# Mutating a nanobody against poly(3-hydroxybutyrate) depolymerase

The target was poly(3-hydroxybutyrate) depolymerase from Thiocapsa: MADIFIERIHRLGLDRALDQVDALAELLVSELDAECTWNGNRLDFARSGASGCVEVTDSLLTLEVHLGFLFKPFRERIEQSIMEQLETLIPPSPC

The starting nanobody, numbered sequentially along its chain, was: DVQLVESGGGLVQPGGSLRLSCAASGFTSSLPVMGWFRQAPGKEREFIGGIKLSTKIIYYAVSVKGRFTISRDNSKNTLYLQMNSLRPEDTAVYYCAASSDDGHPYYVPYDYWGQGTLVTVSS

Predicted complex (target, then binder):
């Protein structure tokens, strides 16, 4: 079971959603020293103490994070930070 | 002009491995995106995977997940494709390609193409 699971509906379409998640991947590499790999529409990421994946469809983004022992106490803060970043890059459905 | 030269193709038995190389050379700086494609007889050219060089993020097509590995020698501007667990359906001409666009390797237009190297997987 993932320590953090976020599911978000979007109206960007697959191509634009992939571009935004790729921008997130670039931040993970530059700011958090993460390694990122795309497998189809699934981004896998890992760094010391945390790993996970983002999966993208034409209307849905699913994020899972697994936290190592030292990061588990900070799960709620980490989740909040992730949600703030997602708001910026992949806004909720604008209806 | 940028030139891409593939090498390492050949005949291999099913279950075997091959390592392809793509040496990039040219009169300007290194290209931001490089990728591997393949084309089997009678089929459309297929994206296999690529790398965005600024971030070193690697992109794989679902069709090759877990069997192919992309890596790069930064000092030589050389892209590698390690192919493991090869199957007869992997038989194709494999192309190295590069793009001047710094975007998602699956979607960017590729401006430069190598001549291709034939990989045949047959018993």
């Amino acid at each position: 079971m993932a320590d953090i699971f976020i599911e978000r509906i979007h109206r960007l379409g697959l191509d634009r959603a992939l571009d935004q998640v790729d921008a997130l991947a670039e931040l993970l590499v530059s700011e958090l020293d993460a390694e990122c790999t795309w497998n189809g529409n699934r981004l896998d990421f890992a760094r010391s103490g945390a790993s996970g994946c983002v999966e993208v469809t034409d209307s849905l983004l699913t994020l899972e994070v697994h936290l190592g022992f030292l990061f588990k106490p900070f799960r709620e803060r980490i989740e909040q930070s992730i949600m703030e970043q997602l708001e910026t890059l992949i806004p909720p459905s604008p209806c | 002009d940028v030139q891409l030269v593939e090498s390492g193709g050949g005949l291999v038995q099913p279950g075997g491995s091959l390592r392809l190389s793509c040496a990039a050379s040219g009169f300007t700086s290194s290209l931001p995106v490089m990728g591997w494609f393949r084309q089997a007889p009678g089929k459309e050219r297929e994206f296999i995977g690529g790398i965005k060089l600024s971030t070193k993020i690697i992109y794989y097509a679902v069709s090759v997940k877990g069997r192919f590995t992309i890596s790069r020698d930064n000092s030589k501007n050389t892209l590698y494709l390690q192919m493991n667990s090869l199957r007869p359906e992997d038989t194709a001409v494999y192309y190295c390609a590069a793009s001047s666009d710094d975007g998602h390797p699956y979607y960017v237009p590729y401006d430069y193409w190598g001549q291709g190297t034939l990989v045949t997987v047959s018993s």

Every structure and effect on binding described here was computed, not measured in an experiment.

1. The starting design served as the template for K52E/I58R/Y107R. In CDR2, K52 formed salt bridges with target D22 and E26, and I58 shared a backbone hydrogen bond with target W38. In CDR3, Y107 hydrogen-bonded to target D15 and lay against D15 and L18. Predicted binding was about the same, so the template was kept. E52 put a negative charge beside D22 and E26, and binder Y59 stopped packing against D22, but R107 formed salt bridges with target D15 and D19, and R58 added a backbone bond to target C36. Gains and losses on this acidic surface may have cancelled.

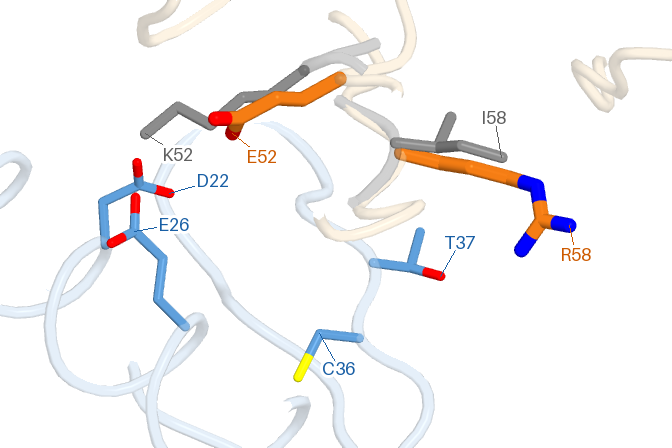
I58R and K52E, with old side chains in gray, new ones in orange, and target D22, E26, C36 and T37 in blue. Here and below, any dashes link polar atoms that lie close in one sampled model; a bond that most other predictions lack is treated as absent in the text.

2. T55V/Y59V changed CDR2, where T55 rested against target E26, while Y59 hydrogen-bonded to target D22 and touched both D22 and W38. This variant was a poorer predicted binder and was dropped. It could not be placed on the target with confidence, leaving no contacts to interpret. Valine lacks the hydroxyl of both original residues, which might matter beside acidic side chains, but neither mutation could be blamed individually.

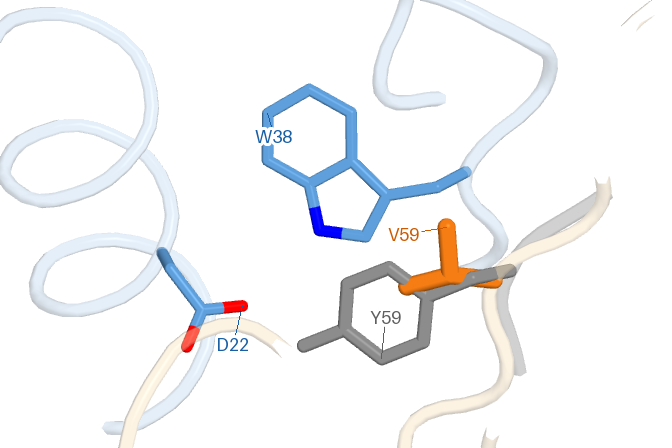
Y59V, shown with target D22 and W38.

3. I58T/Y59H/H104A altered I58, the backbone partner of target W38, along with Y59 and H104, which both leaned on target D22. The combination was predicted to be harmless but no improvement, and the template stayed. T58 added a backbone bond to target C36 and a hydrogen bond to T37. H59 kept only the W38 contact, and A104 made no lasting contact. The new bonds along the target strand may have offset the losses at D22.

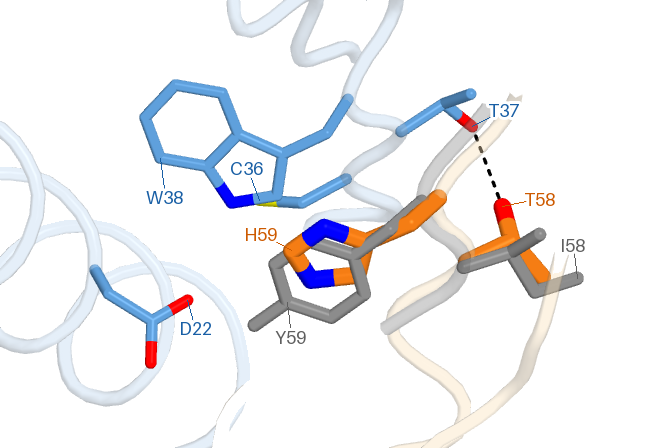
I58T and Y59H, with target D22, C36, T37 and W38.

4. G103R placed arginine in CDR3, where glycine had made no consistent contact with the target. The mutation was predicted to stabilize the complex, and this variant became the template. R103 only grazed target D19, and binder Y107 lost its hydrogen bond to target D15, so direct contacts explained little. Attraction to the acidic helix or a less flexible loop could have contributed.

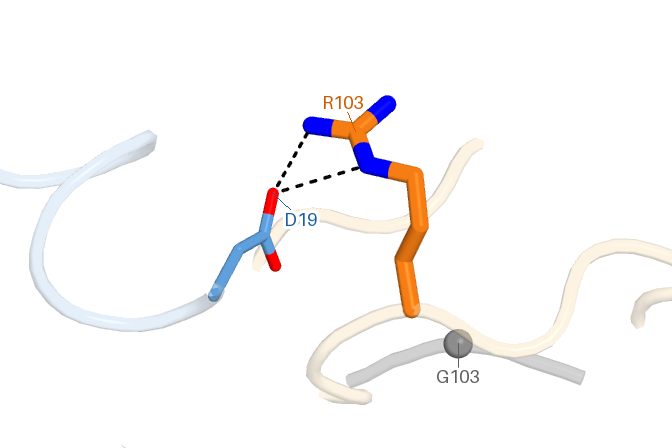
G103R, shown with target D19.

5. L31I/P32S/R103G changed two CDR1 residues that had no regular target contact and removed the arginine that brushed target D19. Together the mutations were predicted to be harmful, and they were discarded. No reliable bound arrangement emerged. Undoing the previous gain at position 103 was a plausible cause, although the CDR1 changes may also have mattered.

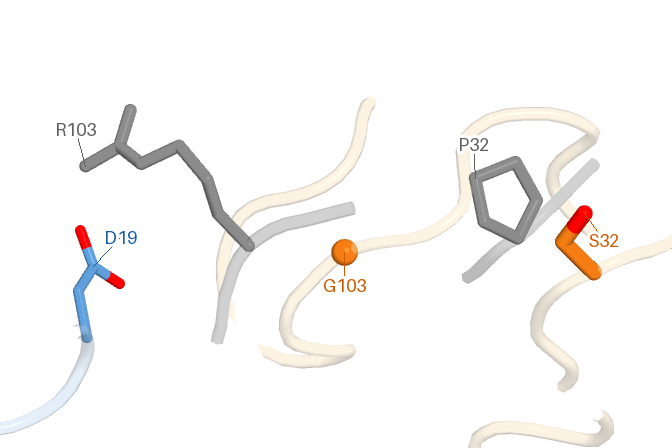
R103G and P32S, with target D19.

6. P32N replaced only the CDR1 proline, which had no steady partner on the target. Predicted binding hardly moved, and the template was retained. N32 did not engage the target either, suggesting that the interface did not depend on proline's rigidity here.

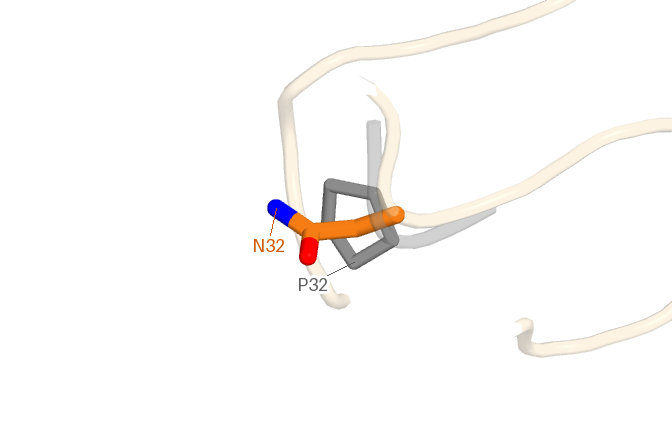
P32N, with no target residue near enough to draw.

7. Y107N shortened a CDR3 side chain that, in this template, simply lay against target D15. The result was a far better predicted binder and became the template. N107 hydrogen-bonded to the backbone of D15 and to target D19, packing against both, while binder R103 also settled against D19. A compact amide probably suited this polar stretch of helix better than a bulky ring, donating hydrogen bonds at close range.

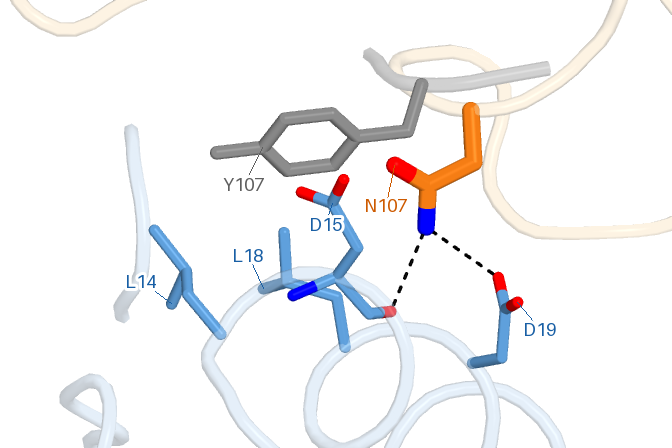
Y107N, with target L14, D15, L18 and D19.

8. T55S/I58L returned to CDR2, where T55 touched target E26 and I58 paired with the backbone of target W38. The pair was predicted to be helpful and was carried forward. S55 hydrogen-bonded to E26, and L58 made backbone bonds with both C36 and W38 of the target. A well-placed hydroxyl and longer strand pairing could each have helped, though their effects were not separated. The C36 bond had also appeared with arginine and threonine at position 58, so it was not specific to leucine.

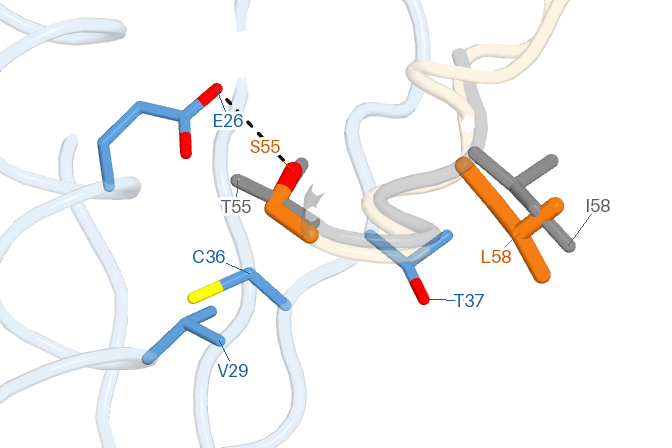
I58L and T55S, with target E26, V29, C36 and T37.

9. V108A trimmed a CDR3 residue with no sustained target contact. It was predicted to destabilize the complex, so valine stayed. A108 made no contact of its own, yet binder L58 lost its backbone bond to target C36. The valine may have supported the binding loops from within the nanobody, which would explain an effect felt elsewhere.

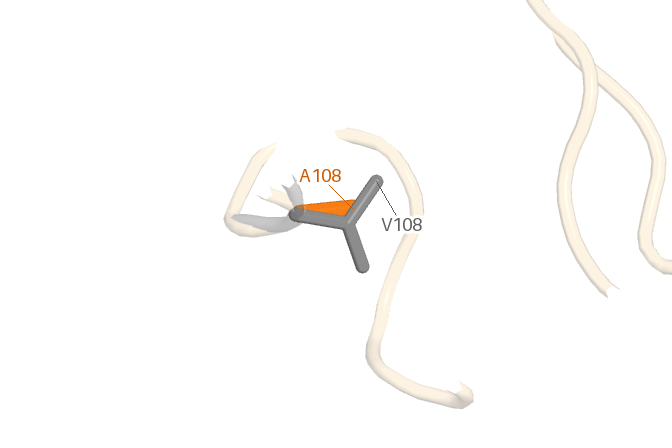
V108A, with no target residue close enough to show.

10. R103G on its own removed an arginine that by now packed against target D19 and formed a salt bridge with it. The variant was a much poorer predicted binder and was set aside. G103 merely skimmed target D22, and neighboring binder H104 lost its backbone hydrogen bond to D19. Glycine probably cost both a direct contact and the loop shape that positioned the next residue.

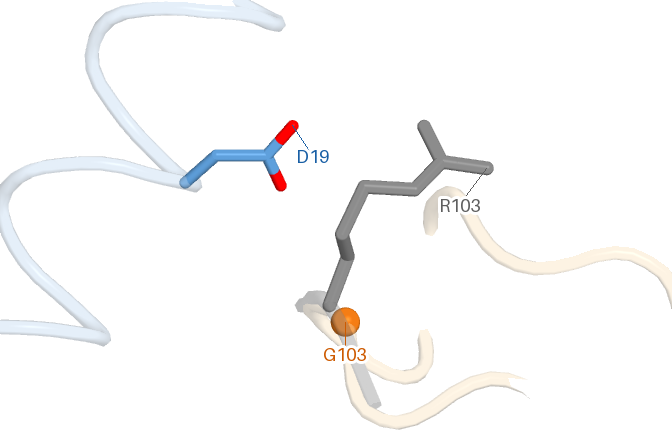
R103G, shown with target D19.

11. Y59A/R103H replaced the tyrosine that touched target D22 and W38 and the arginine paired with target D19. The predicted effect was roughly neutral, leaving the template unchanged. A59 still touched W38, H103 packed against D19 without a salt bridge, and binder K52 gained packing against D22. Unless the mutations masked each other, this suggested that the tyrosine ring was dispensable and that packing at position 103 mattered more than a full positive charge.

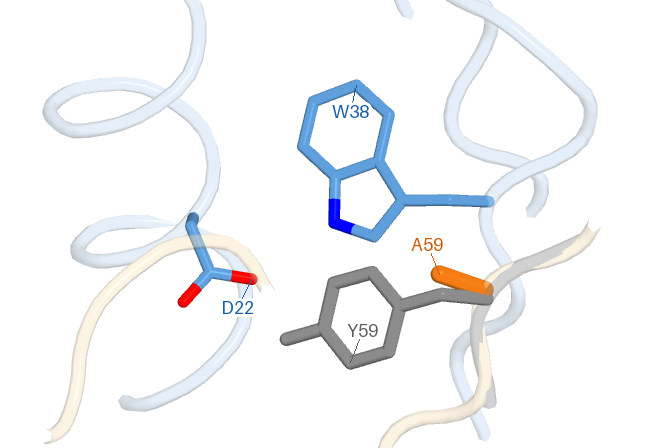
Y59A, with target D22 and W38.

12. P32N/V33I/S54K changed two CDR1 residues and one in CDR2, none in regular contact with the target. Computation indicated a more stable complex, and all three mutations entered the template. The new side chains also stayed off the target. Elsewhere, binder L58 gained packing against target T37, and R103 lost its salt bridge with target D19, so the contacts did not clearly explain the gain. P32N alone had been neutral in an earlier template. I33 might have adjusted the loops, or K54 might have attracted the acidic surface from a distance.

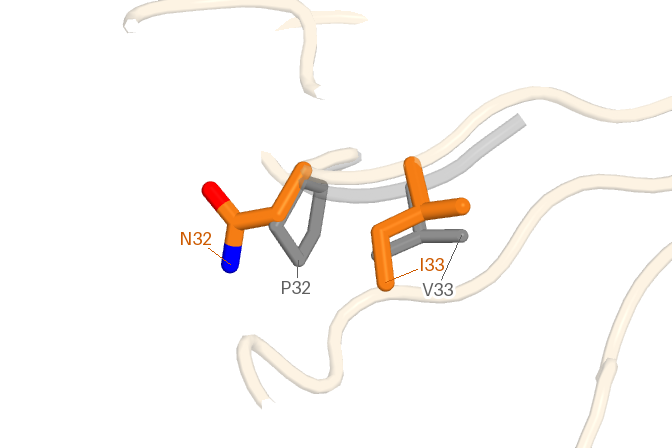
P32N and V33I, with no target residue within drawing range.

13. R103G/N107Y restored two starting residues in CDR3. R103 had rested on target D19, and N107 had hydrogen-bonded to target D15 and D19. The reversal was predicted to be very harmful and was not kept. G103 lost touch with the target, Y107 engaged only D15, and binder H104 lost its backbone bond to D19 along with its packing against target L18 and W38. These CDR3 residues appeared to work as a unit, with positions 103 and 107 holding H104 in place.

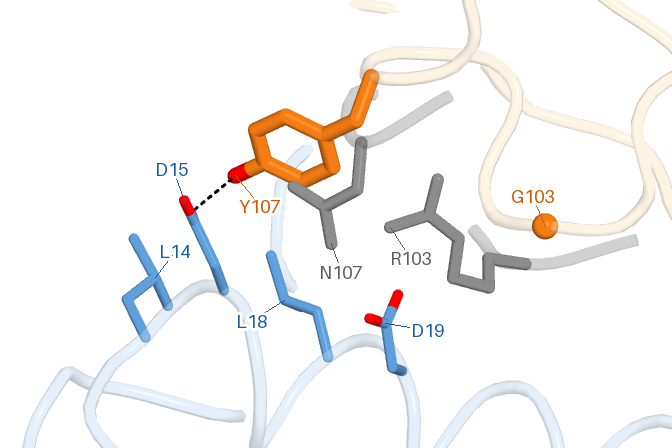
N107Y and R103G, with target L14, D15, L18 and D19.

14. I57D put aspartate in place of a CDR2 isoleucine nestled among A25, E26 and V29 of the target helix and C36 of the target strand. It was predicted to destabilize the complex greatly, and isoleucine was retained. D57 lost that packing and brought a negative charge near E26, while binder L58 lost its contact with target T37. New packing of binder K52 against E26 and S55 against V29 did not compensate. Charge repulsion and lost hydrophobic contact were the likely causes.

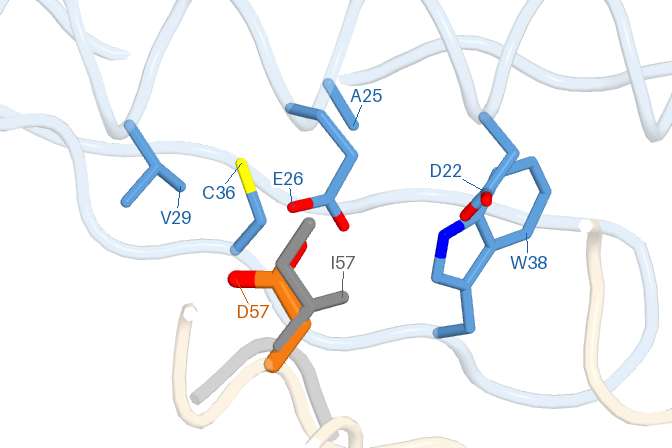
I57D, with target D22, A25, E26, V29, C36 and W38.

15. I57V/Y59Q/D102G altered the same isoleucine, the tyrosine against target D22 and W38, and a CDR3 aspartate that only brushed D22. A far poorer predicted binder resulted, and the template stood. V57 no longer reached target V29, Q59 kept only W38, and G102 had no steady contact. Hydrogen bonds from binder S55, H104 and N107 to target E26, D19 and D15, respectively, also disappeared. Because other replacements of Y59 had been tolerated, the shorter side chain at 57 or a looser CDR3 seemed likelier causes, though neither was isolated.

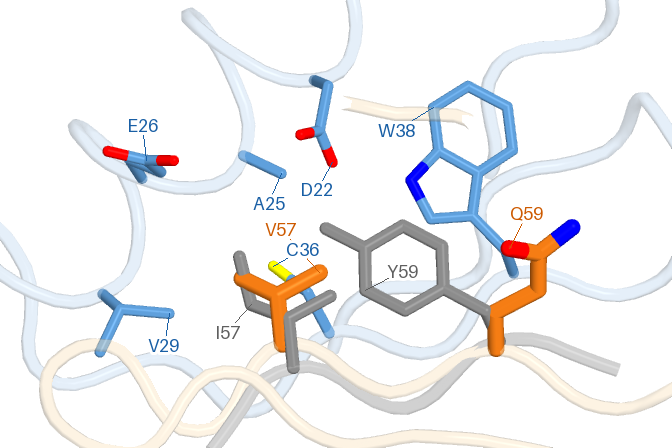
I57V and Y59Q, with target D22, A25, E26, V29, C36 and W38.

16. K56G/R103G removed a CDR2 lysine that lightly touched target C36 and the arginine lying against target D19. The pair was predicted to be strongly destabilizing and was rejected. G56 made no lasting contact, and G103 only grazed target D19 and D22. Binder L58 and N107 lost their packing against target T37 and D19, respectively. This matched the earlier losses with glycine at 103, although reduced charge or added flexibility at 56 may have contributed.

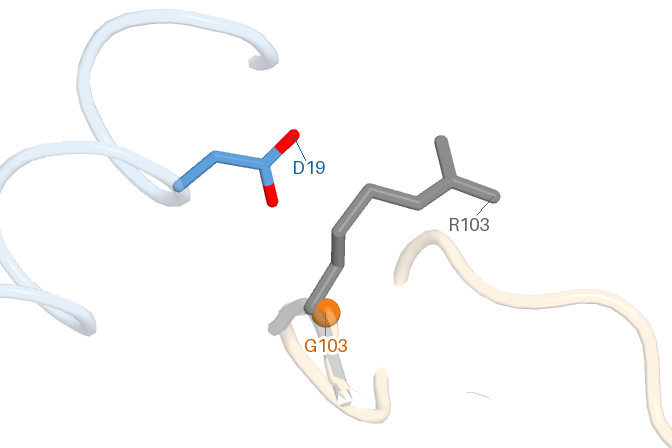
R103G, drawn with target D19.

The best design overall was variant 12, which carried P32N/V33I/S54K/T55S/I58L/G103R/Y107N. It was a far better predicted binder than the starting nanobody, and its interface was modelled with confidence.

Its sequence was: DVQLVESGGGLVQPGGSLRLSCAASGFTSSLNIMGWFRQAPGKEREFIGGIKLKSKILYYAVSVKGRFTISRDNSKNTLYLQMNSLRPEDTAVYYCAASSDDRHPYNVPYDYWGQGTLVTVSS

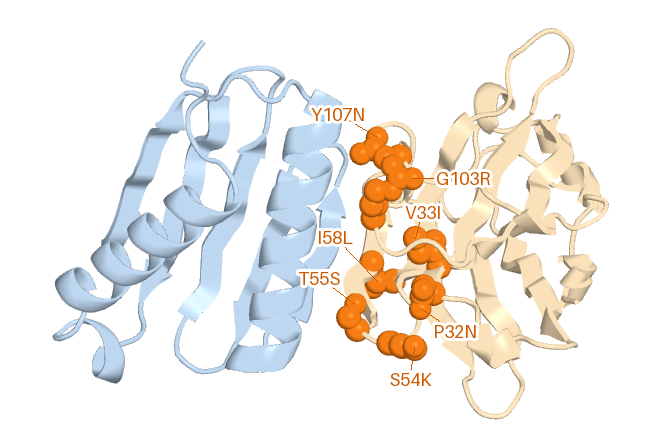
The whole final complex, with the target in pale blue, the binder in pale orange, and side chains that differ from the start as orange spheres.

The predictions favored a binder that engaged both the target's acidic helix and its nearby strand. In CDR2, that meant a hydrophobic isoleucine at 57 reaching target V29, a positive K52 between target D22 and E26, and a small hydrogen-bond donor at 55, although positions 52 and 55 were only changed alongside others. Binder positions 58 and 60 paired with target C36, W38 and G40 through their backbones, while K65 rested on target N39. Positions 58 and 59 accepted several side chains in combined variants.

In CDR3, the predictions favored a compact asparagine at 107 bonding to target D15 and D19, and a side chain at 103 large enough to pack against D19, such as arginine or possibly histidine. These appeared to seat H104 against both helix and strand. Valine was preferred to alanine at 108 despite having no steady target contact. The clearest things to avoid were aspartate at 57, glycine at 103 and a return to tyrosine at 107, and more tentatively any negative charge facing target D22 and E26.